Antibody Fv designs against the putative transcriptional regulator YdeE

The site on YdeE, a putative transcriptional regulator from Paenibacillaceae, posed a mixed chemical problem. Aromatic rings lay among acidic and basic side chains, so a binder had to cover nonpolar surface while accommodating charges of both signs.

Target sequence, possibly a single domain: MSSQSEVIKQAIPISRQELPELLFIGMIVNVTFKHGDFSRIGEVKEAFLRRRAEIQNVIDPDCFYAPWYSCEVMFTYFYCMQVSSLEHVPEGMMGFSVPAHMYLKVEYDGVSPWEPDPYGELQRYRDEHGLKEDPRGMVIEKYAFANEGREGRITIDIFAPIE

Starting Fv: VH: EVQLVQSGAEVKKPGASVKVSCKASGYTFTDYNTHWVRQAPGQGLEWIGGIYLHDDKPIYRRKFQGRVTMTADTSTSTVYMELSSLRSEDTAVYYCARIEYNAFAYWGQGTLVTVSS VL: DVQVTQSPSSLSASVGDRVTITCRSSQSVSFRHLLSFLSWYLHKPGKAPQLLIYETSNRASGVPDRFSGSGSGTDFTLTISSLQPEDFATYYCMQSLFGPRTFGQGTKVEIK

The two are predicted to dock like this:
Amino acid sequence: MSSQSEVIKQAIPISRQELPELLFIGMIVNVTFKHGDFSRIGEVKEAFLRRRAEIQNVIDPDCFYAPWYSCEVMFTYFYCMQVSSLEHVPEGMMGFSVPAHMYLKVEYDGVSPWEPDPYGELQRYRDEHGLKEDPRGMVIEKYAFANEGREGRITIDIFAPIE
Amino acid sequence: EVQLVQSGAEVKKPGASVKVSCKASGYTFTDYNTHWVRQAPGQGLEWIGGIYLHDDKPIYRRKFQGRVTMTADTSTSTVYMELSSLRSEDTAVYYCARIEYNAFAYWGQGTLVTVSS
Amino acid sequence: DVQVTQSPSSLSASVGDRVTITCRSSQSVSFRHLLSFLSWYLHKPGKAPQLLIYETSNRASGVPDRFSGSGSGTDFTLTISSLQPEDFATYYCMQSLFGPRTFGQGTKVEIK
Repeated sequence: MSSQSEVIKQAIPISRQELPELLFIGMIVNVTFKHGDFSRIGEVKEAFLRRRAEIQNVIDPDCFYAPWYSCEVMFTYFYCMQVSSLEHVPEGMMGFSVPAHMYLKVEYDGVSPWEPDPYGELQRYRDEHGLKEDPRGMVIEKYAFANEGREGRITIDIFAPIE
Repeated sequence: EVQLVQSGAEVKKPGASVKVSCKASGYTFTDYNTHWVRQAPGQGLEWIGGIYLHDDKPIYRRKFQGRVTMTADTSTSTVYMELSSLRSEDTAVYYCARIEYNAFAYWGQGTLVTVSS
Repeated sequence: DVQVTQSPSSLSASVGDRVTITCRSSQSVSFRHLLSFLSWYLHKPGKAPQLLIYETSNRASGVPDRFSGSGSGTDFTLTISSLQPEDFATYYCMQSLFGPRTFGQGTKVEIK
């Protein structure tokens, strides 16, 4: 039996990156903090995974995206494909765009639950560099379909909007 | 003032069913969801499930699936939990609780259910 | 299911003491660094549980300011800055980010 008693914290790559306008088609879940139930977000993910083949004009077919935004009242989360056109939005889905914006990008590939927490590392980086999260932007998470279902691992790119 | 008032203690034999009521007052009943938690003697708190009034679909912890039914009567502002095929290990105090900010903000007084042969 | 483990299981303390209880979850209960869905409850025999802290550090209505919560990710702490006679009870933490909702095993705070 291994006596590994110490978890080694690894540096997470963080860089600045400008993204162009992105078009998305997918499924939305809204959860209010006071009355909602965050544990139900997974139901929308499962619906998206079943229905994603209905989405046309996909640019990045090996990956899905989860843009999100929150305010004091609620959290809004999407499971989406990046597309070249919003012309054909399936019933029960939403098409929308995210304007061009400057981001901090963090790439996490490691254990689940996270170690270190990539969102915590983004906050530390902003603090150290005098940067501020842009409350008018959306955070964009990017996942590869090939990495879904792996027990104990998570691979994710996170784009956090900055002013 | 928010209040949750539960039905009285019950003594049941193994194999029977029990239905516990939880009457809400002091708030708009349909704005909030009610969950159920129990505590067996000498044990900690255990979540059983909850009912979501706007979509009428309860969610149950897997170990109770098939034995528990949660319902609501909006005309009386009352939530019910029915547990069937009772076993001695179902002896516990059963609480209803209102969810707010994903926590159990308000609790009923508890209902002791004793299952004994 | 997400496992939630409290430490210690019990403790003895005197009125006026500072008491610290820890709670560790098997998965991070922090949602995107926005909030951590960890709450704390006080429970006395014969009474309903009482919410003390929600979302890691927010005191519920009517809860005295001697109760405070902190933490993130997997590690959380409830602190009672100056223990009062009415604070001798069993304390539970609960995570509510993942279904099923799960409680810690409890921490009994006893006099002396």

All structures and mutation effects were inferred from computational prediction, and none was measured. Numbering is sequential along each chain. Binder residues carry VH or VL, and residues without a chain label belong to the target.

In the starting model, VH lay along the target segment from Phe33 to Arg40, while the first VL loop reached aromatic residues including Phe38, Trp68, Phe75 and Tyr119. Each design was made from and compared with the baseline, the best sequence up to that point.

1. The first design combined VL Gln27Tyr, VL Arg32Met and VL His33Tyr. The glutamine had touched Pro113, and the histidine Tyr119 and Gly120. The arginine had lain against Trp68 and Tyr119, hydrogen bonded to Tyr77 and Tyr143, and formed a salt bridge with Glu141. This was a far poorer predicted binder and could not be placed reliably on the target. Losing the arginine's polar network was a plausible cause, though the mutations were not separated.

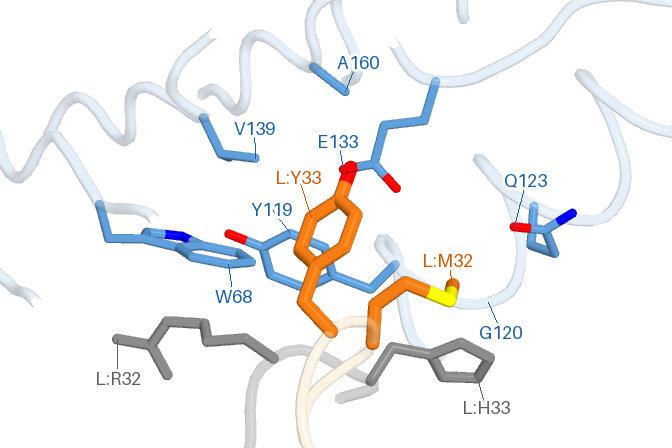
VL Arg32Met and VL His33Tyr overlaid on the earlier pose near Trp68, Tyr119 and Gly120, with old side chains gray, new ones orange and target residues blue. The close-ups each come from a single predicted structure, whose polar contacts are dashed; the text goes by what most predictions agree on, which may be fewer bonds.

2. VH Ile99Leu changed a residue that had only grazed Lys34. The mutation was predicted to be beneficial and entered the baseline. Leucine rested against Asp37, while VH Asn102 gained contact with Phe38 and VL Arg101 a hydrogen bond to Ser39. Moving the side-chain branch away from the backbone may have let the neighboring loops settle more closely.

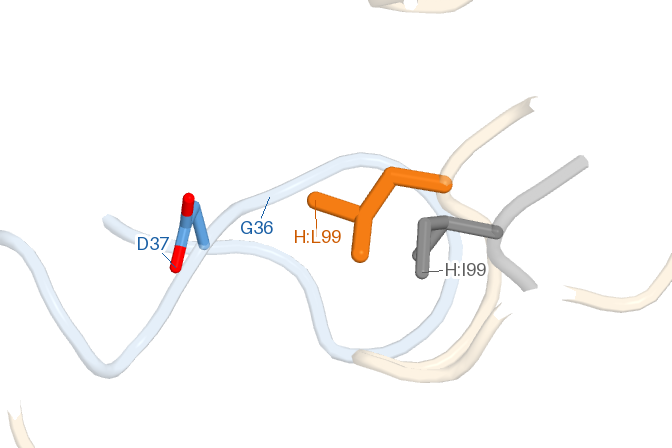
VH Ile99Leu beside Gly36 and Asp37.

3. VH Tyr52Arg was paired with VL Arg32Asn. The tyrosine had hydrogen bonded to Asp37 and touched Arg40, while the arginine had engaged Trp68, Tyr77, Tyr119 and Glu141. The design was expected to be a much weaker binder, and its placement was uncertain. Asparagine probably lacked the reach and charge to pair with Glu141, but a new positive charge near Arg40 could also have hurt.

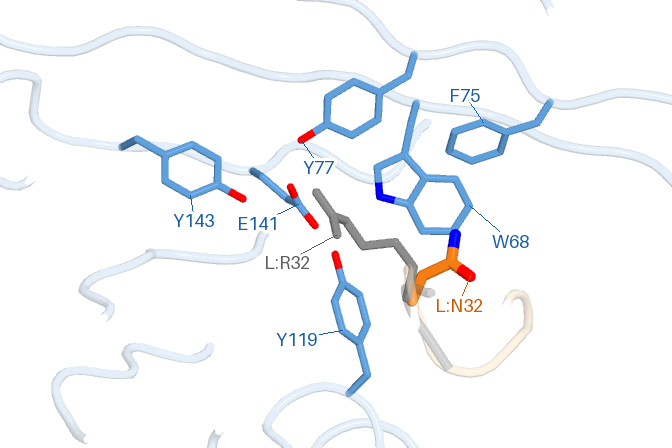
VL Arg32Asn with Trp68, Tyr77, Tyr119 and Glu141.

4. This design carried VL Leu34Thr, VL Leu35Ile, VL Phe37Trp and VL Ser96His. In order, the old residues had contacted Trp68 and Phe75, Phe33, Phe38 and, marginally, Ser39. Together the mutations were predicted to be strongly deleterious. No dependable complex emerged, leaving it unclear whether added polarity or bulk had disturbed the aromatic packing.

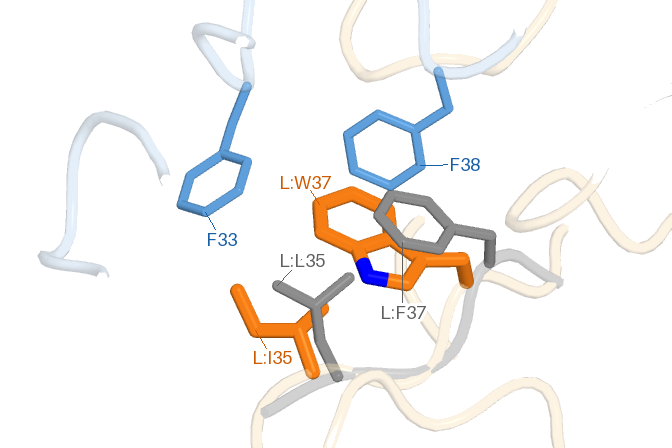
VL Phe37Trp and VL Leu35Ile with Phe33 and Phe38.

5. VL Ser28Met lengthened a side chain that had brushed Pro113. The result was a poorer predicted binder. Methionine reached Pro113 and Trp114, and VL gained packing elsewhere, but the contacts of VH Asn102 with Phe38 and VL Arg101 with Ser39 disappeared. Extra contact at the edge may have come at the expense of the central fit.

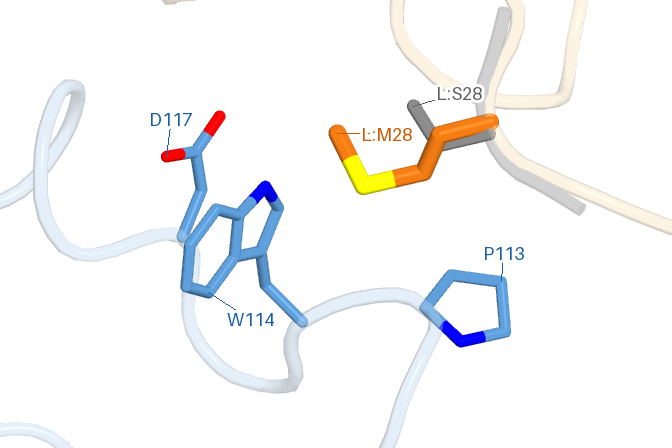
VL Ser28Met near Pro113, Trp114 and Asp117.

6. VL His33Asn replaced a ring that had hydrogen bonded to Asp117 and touched Tyr119 and Gly120. It was predicted to be neutral and was not carried forward. Asparagine kept only the Tyr119 contact, suggesting that the Asp117 bond contributed little.

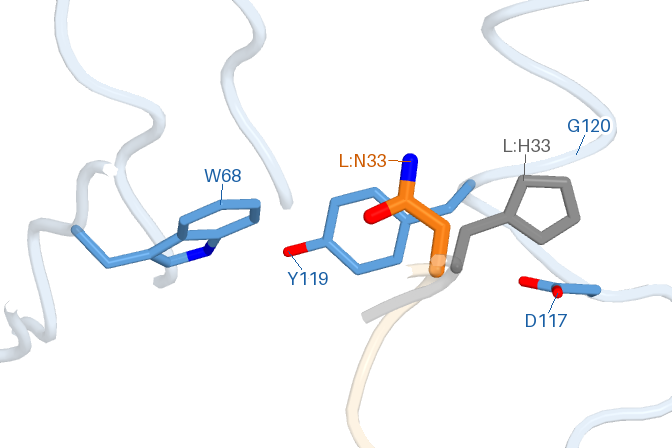
VL His33Asn with Trp68, Asp117, Tyr119 and Gly120.

7. VH Tyr101Pro altered a residue that had lain against Phe33 and Lys34 and shared a main-chain hydrogen bond with the latter. A far weaker binder was expected, with no well-defined binding orientation. Proline lacks both an aromatic ring and an amide hydrogen, and it restricts the backbone, so it may have disrupted packing and pairing at once.

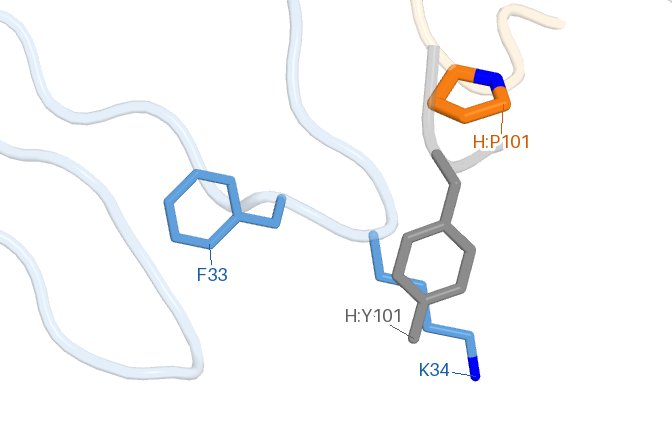
VH Tyr101Pro beside Phe33 and Lys34.

8. VH Leu99Glu put a carboxylate where leucine had met Asp37. The mutation was predicted to be severely deleterious. Glutamate made no consistent target contact, probably because Asp37 repelled it or because burying its charge was costly.

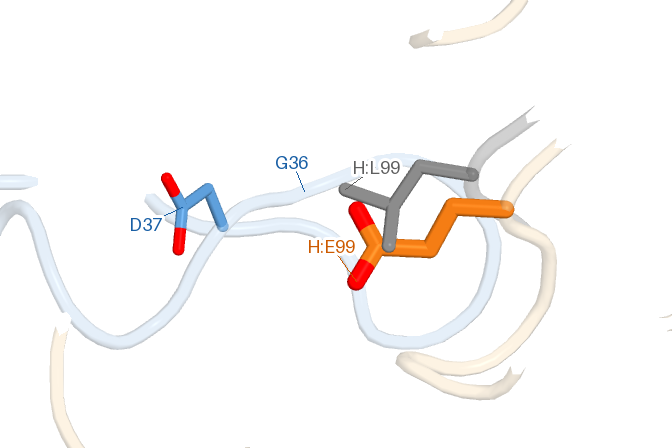
VH Leu99Glu beside Gly36 and Asp37.

9. VL Leu34Ile reshaped a side chain resting on Trp68 and Phe75. Predicted binding was essentially unchanged, and the baseline stood. Isoleucine kept both contacts and added Phe33, while VH Ile59 met Arg40. The patch apparently accepted either aliphatic isomer.

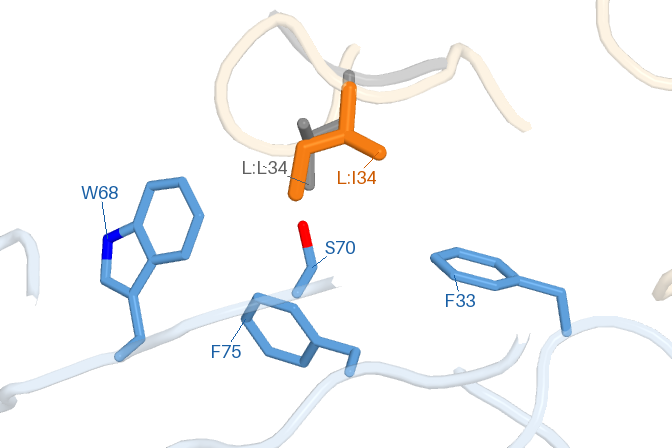
VL Leu34Ile among Phe33, Trp68, Ser70 and Phe75.

10. VH Glu100Asp, VH Tyr101Arg and VL Phe37Ser came together. The glutamate had formed a salt bridge with Lys34, the tyrosine had contacted Phe33 and Lys34, and the phenylalanine had met Phe38. This was a much poorer predicted binder, without a trustworthy modelled complex. Removing aromatic rings and placing arginine near Lys34 were both plausible liabilities.

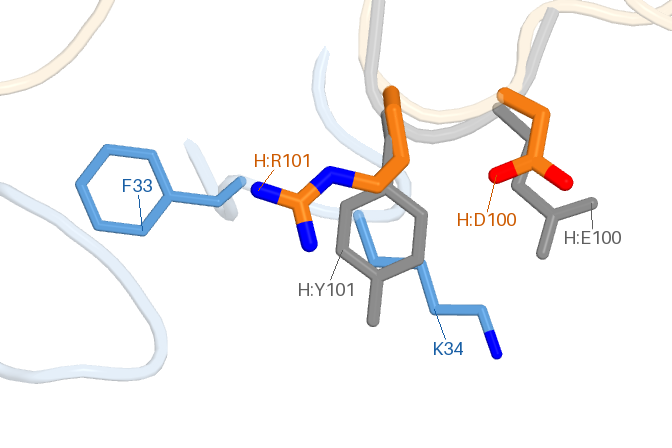
VH Tyr101Arg and VH Glu100Asp with Phe33 and Lys34.

11. VL Leu34Ile returned alongside VL Arg101Lys. The leucine had covered Trp68 and Phe75, and the arginine had made a salt bridge to Asp37 and a hydrogen bond to Ser39. Expected to be a stronger binder, this design became the baseline. Lysine preserved both polar interactions, and isoleucine again added Phe33. VH Ile59 reached Glu43 and VL Leu97 reached Phe38, although VL Arg32 lost its packing against Tyr77. Since the isoleucine alone had been neutral, the gain probably depended on the lysine, whose smaller charged group may have eased the fit.

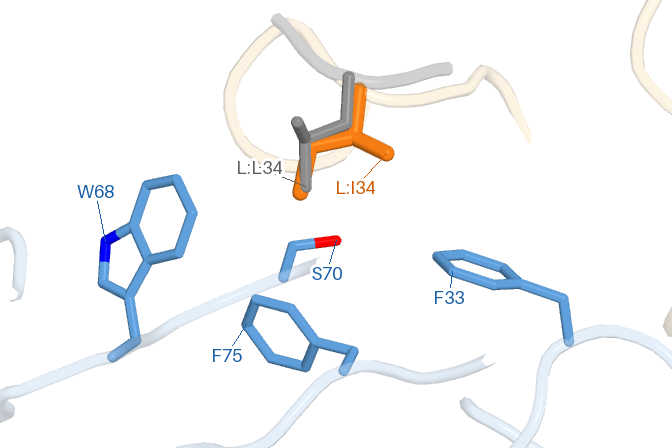
VL Leu34Ile with Phe33, Trp68, Ser70 and Phe75.

12. The next design introduced VH Asn33Asp, VH Leu53Pro and VH Lys57Asp. The asparagine had skimmed His35, and the others had made no persistent contact. The set was predicted to be beneficial and joined the baseline. VH Asp57 formed a salt bridge and a backbone hydrogen bond with Arg40, while VH Pro53 stayed out of contact. However, VH Asp33 sat near the like-charged Asp37, and VH Tyr52 lost its hold on Asp37 and Arg40. The new charge pair may have outweighed those costs, but no mutation was tested alone.

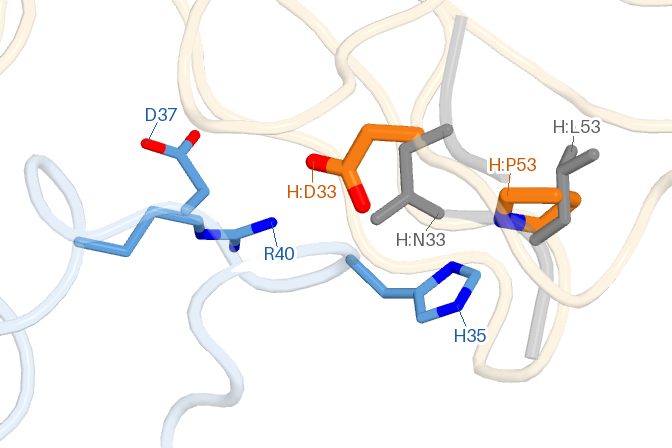
VH Asn33Asp and VH Leu53Pro with His35, Asp37 and Arg40.

13. VH Asp57Gly was combined with VL Ser96Asp. The old aspartate had paired with Arg40, and the serine had lightly touched Phe38 and Ser39. A far poorer predicted binder resulted. Glycine retained the backbone hydrogen bond but not the salt bridge, and VL Asp96 lay close to Asp37. VL Phe31 also lost Phe38, although other contacts formed. Both the missing charge pair and the added repulsion could have contributed.

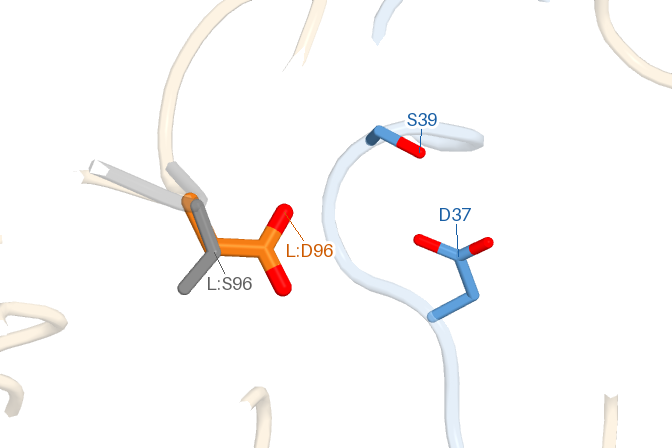
VL Ser96Asp near Asp37 and Ser39.

14. VL His33Asn was tried on the newer baseline, where histidine had bonded to Asp117 and touched Tyr119. Again it was predicted to be neutral, and the baseline was kept. Asparagine held on to Tyr119, and VH Glu100 regained a salt bridge with Lys34. The Asp117 bond once more seemed dispensable.

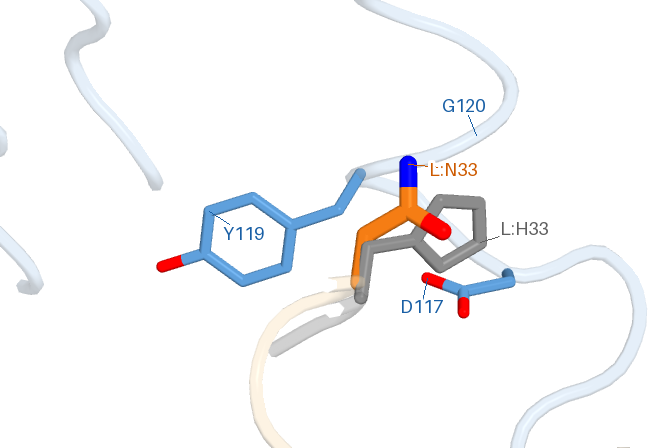
VL His33Asn with Asp117, Tyr119 and Gly120.

15. VH Glu100Trp replaced the acidic side chain lying along Lys34. The design was expected to be a much weaker binder, and the model found no convincing arrangement for it. The indole may have been too bulky, and it also removed a negative charge beside the lysine.

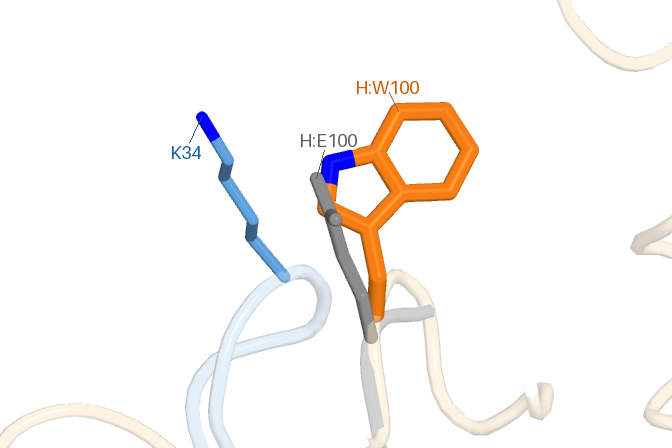
VH Glu100Trp overlaid on the earlier pose beside Lys34.

16. This design combined VH Asp57Thr, VH Leu99Ile, VL Leu35His and VL Lys101Tyr. The VH residues had engaged Arg40 and Asp37 respectively, the VL leucine Phe33, and the lysine Asp37 and Serine 39. The combination was predicted to be highly deleterious, with a structure too uncertain to read. Removing two salt bridges and reversing the mutation from design 2 offered likely, but inseparable, explanations.

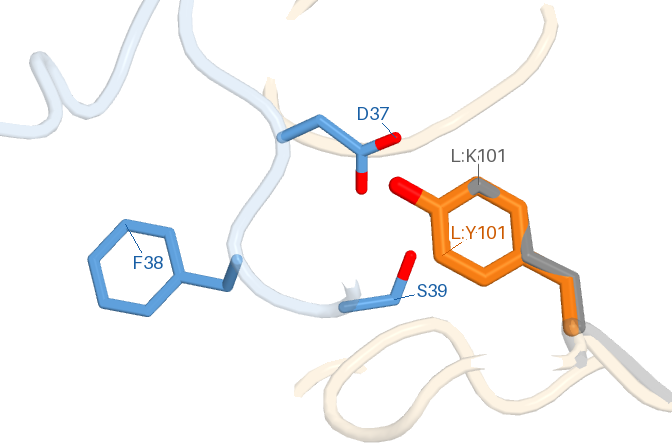
VL Lys101Tyr overlaid on the earlier pose near Asp37, Phe38 and Ser39.

17. VL Ser30Thr, VL His33Asn, VL Leu35Ile and VL Thr56Ala were made together. The histidine had contacted Asp117 and Tyr119 and the leucine Phe33, while the other two had no stable partner. This was a better predicted binder and became the baseline. Asparagine kept Tyr119, isoleucine kept Phe33, the other new residues stayed clear of the target, and VL Arg32 lost its hydrogen bond to Tyr143. These contacts did not explain the gain.

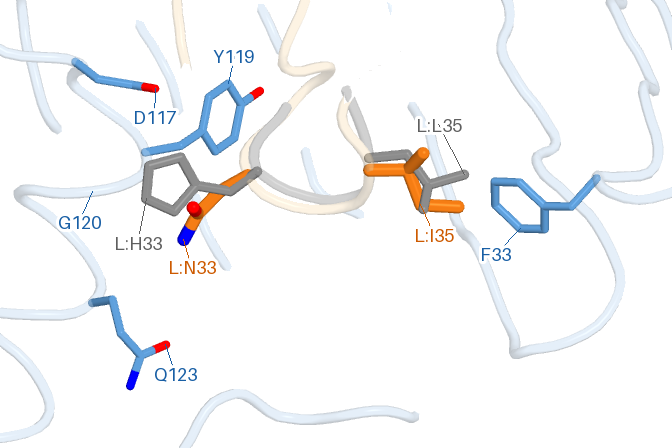
VL His33Asn and VL Leu35Ile with Phe33, Asp117 and Tyr119.

Design 17 was the best overall, a far better predicted binder than the start, with a confidently modelled interface. It carried Asn33Asp, Leu53Pro, Lys57Asp and Ile99Leu in VH, and Ser30Thr, His33Asn, Leu34Ile, Leu35Ile, Thr56Ala and Arg101Lys in VL.

Final Fv: VH: EVQLVQSGAEVKKPGASVKVSCKASGYTFTDYDTHWVRQAPGQGLEWIGGIYPHDDDPIYRRKFQGRVTMTADTSTSTVYMELSSLRSEDTAVYYCARLEYNAFAYWGQGTLVTVSS VL: DVQVTQSPSSLSASVGDRVTITCRSSQSVTFRNIISFLSWYLHKPGKAPQLLIYEASNRASGVPDRFSGSGSGTDFTLTISSLQPEDFATYYCMQSLFGPKTFGQGTKVEIK

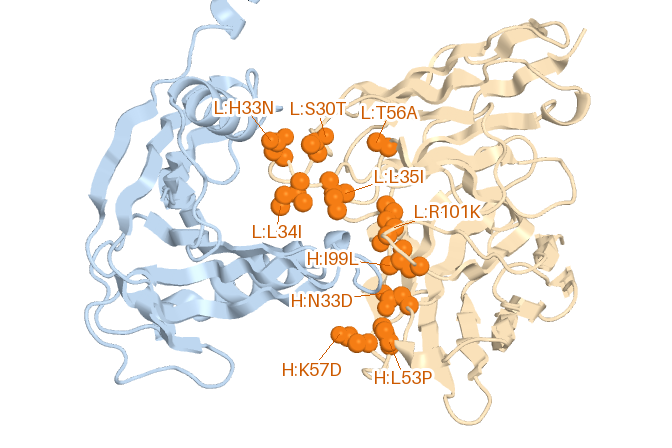
The whole final complex, with the target pale blue, the binder pale orange and side chains that differ from the start as orange spheres.

The predictions favored a binder that matched the target's charges individually: arginine at VL 32 reaching between aromatic rings to Glu141, lysine at VL 101 for Asp37 and Ser39, and aspartate at VH 57 for Arg40. Support for each came from contacts and combined mutations. Single mutations more directly supported leucine at VH 99 against Asp37, glutamate at VH 100 beside Lys34, and tyrosine at VH 101, with its backbone paired to Lys34.

Over Phe33, Phe38, Trp68 and Phe75, the favored designs kept a nonpolar surface, with phenylalanine at VL 31 and 37 and leucine or isoleucine at VL 34 and 35. VL 33 accepted histidine or asparagine. The predictions argued against an acid near Asp37 at VH 99 and possibly VL 96, although one was accommodated at VH 33. They also disfavored tryptophan at VH 100, proline at VH 101 and methionine at VL 28, where added contact came with weaker predicted binding.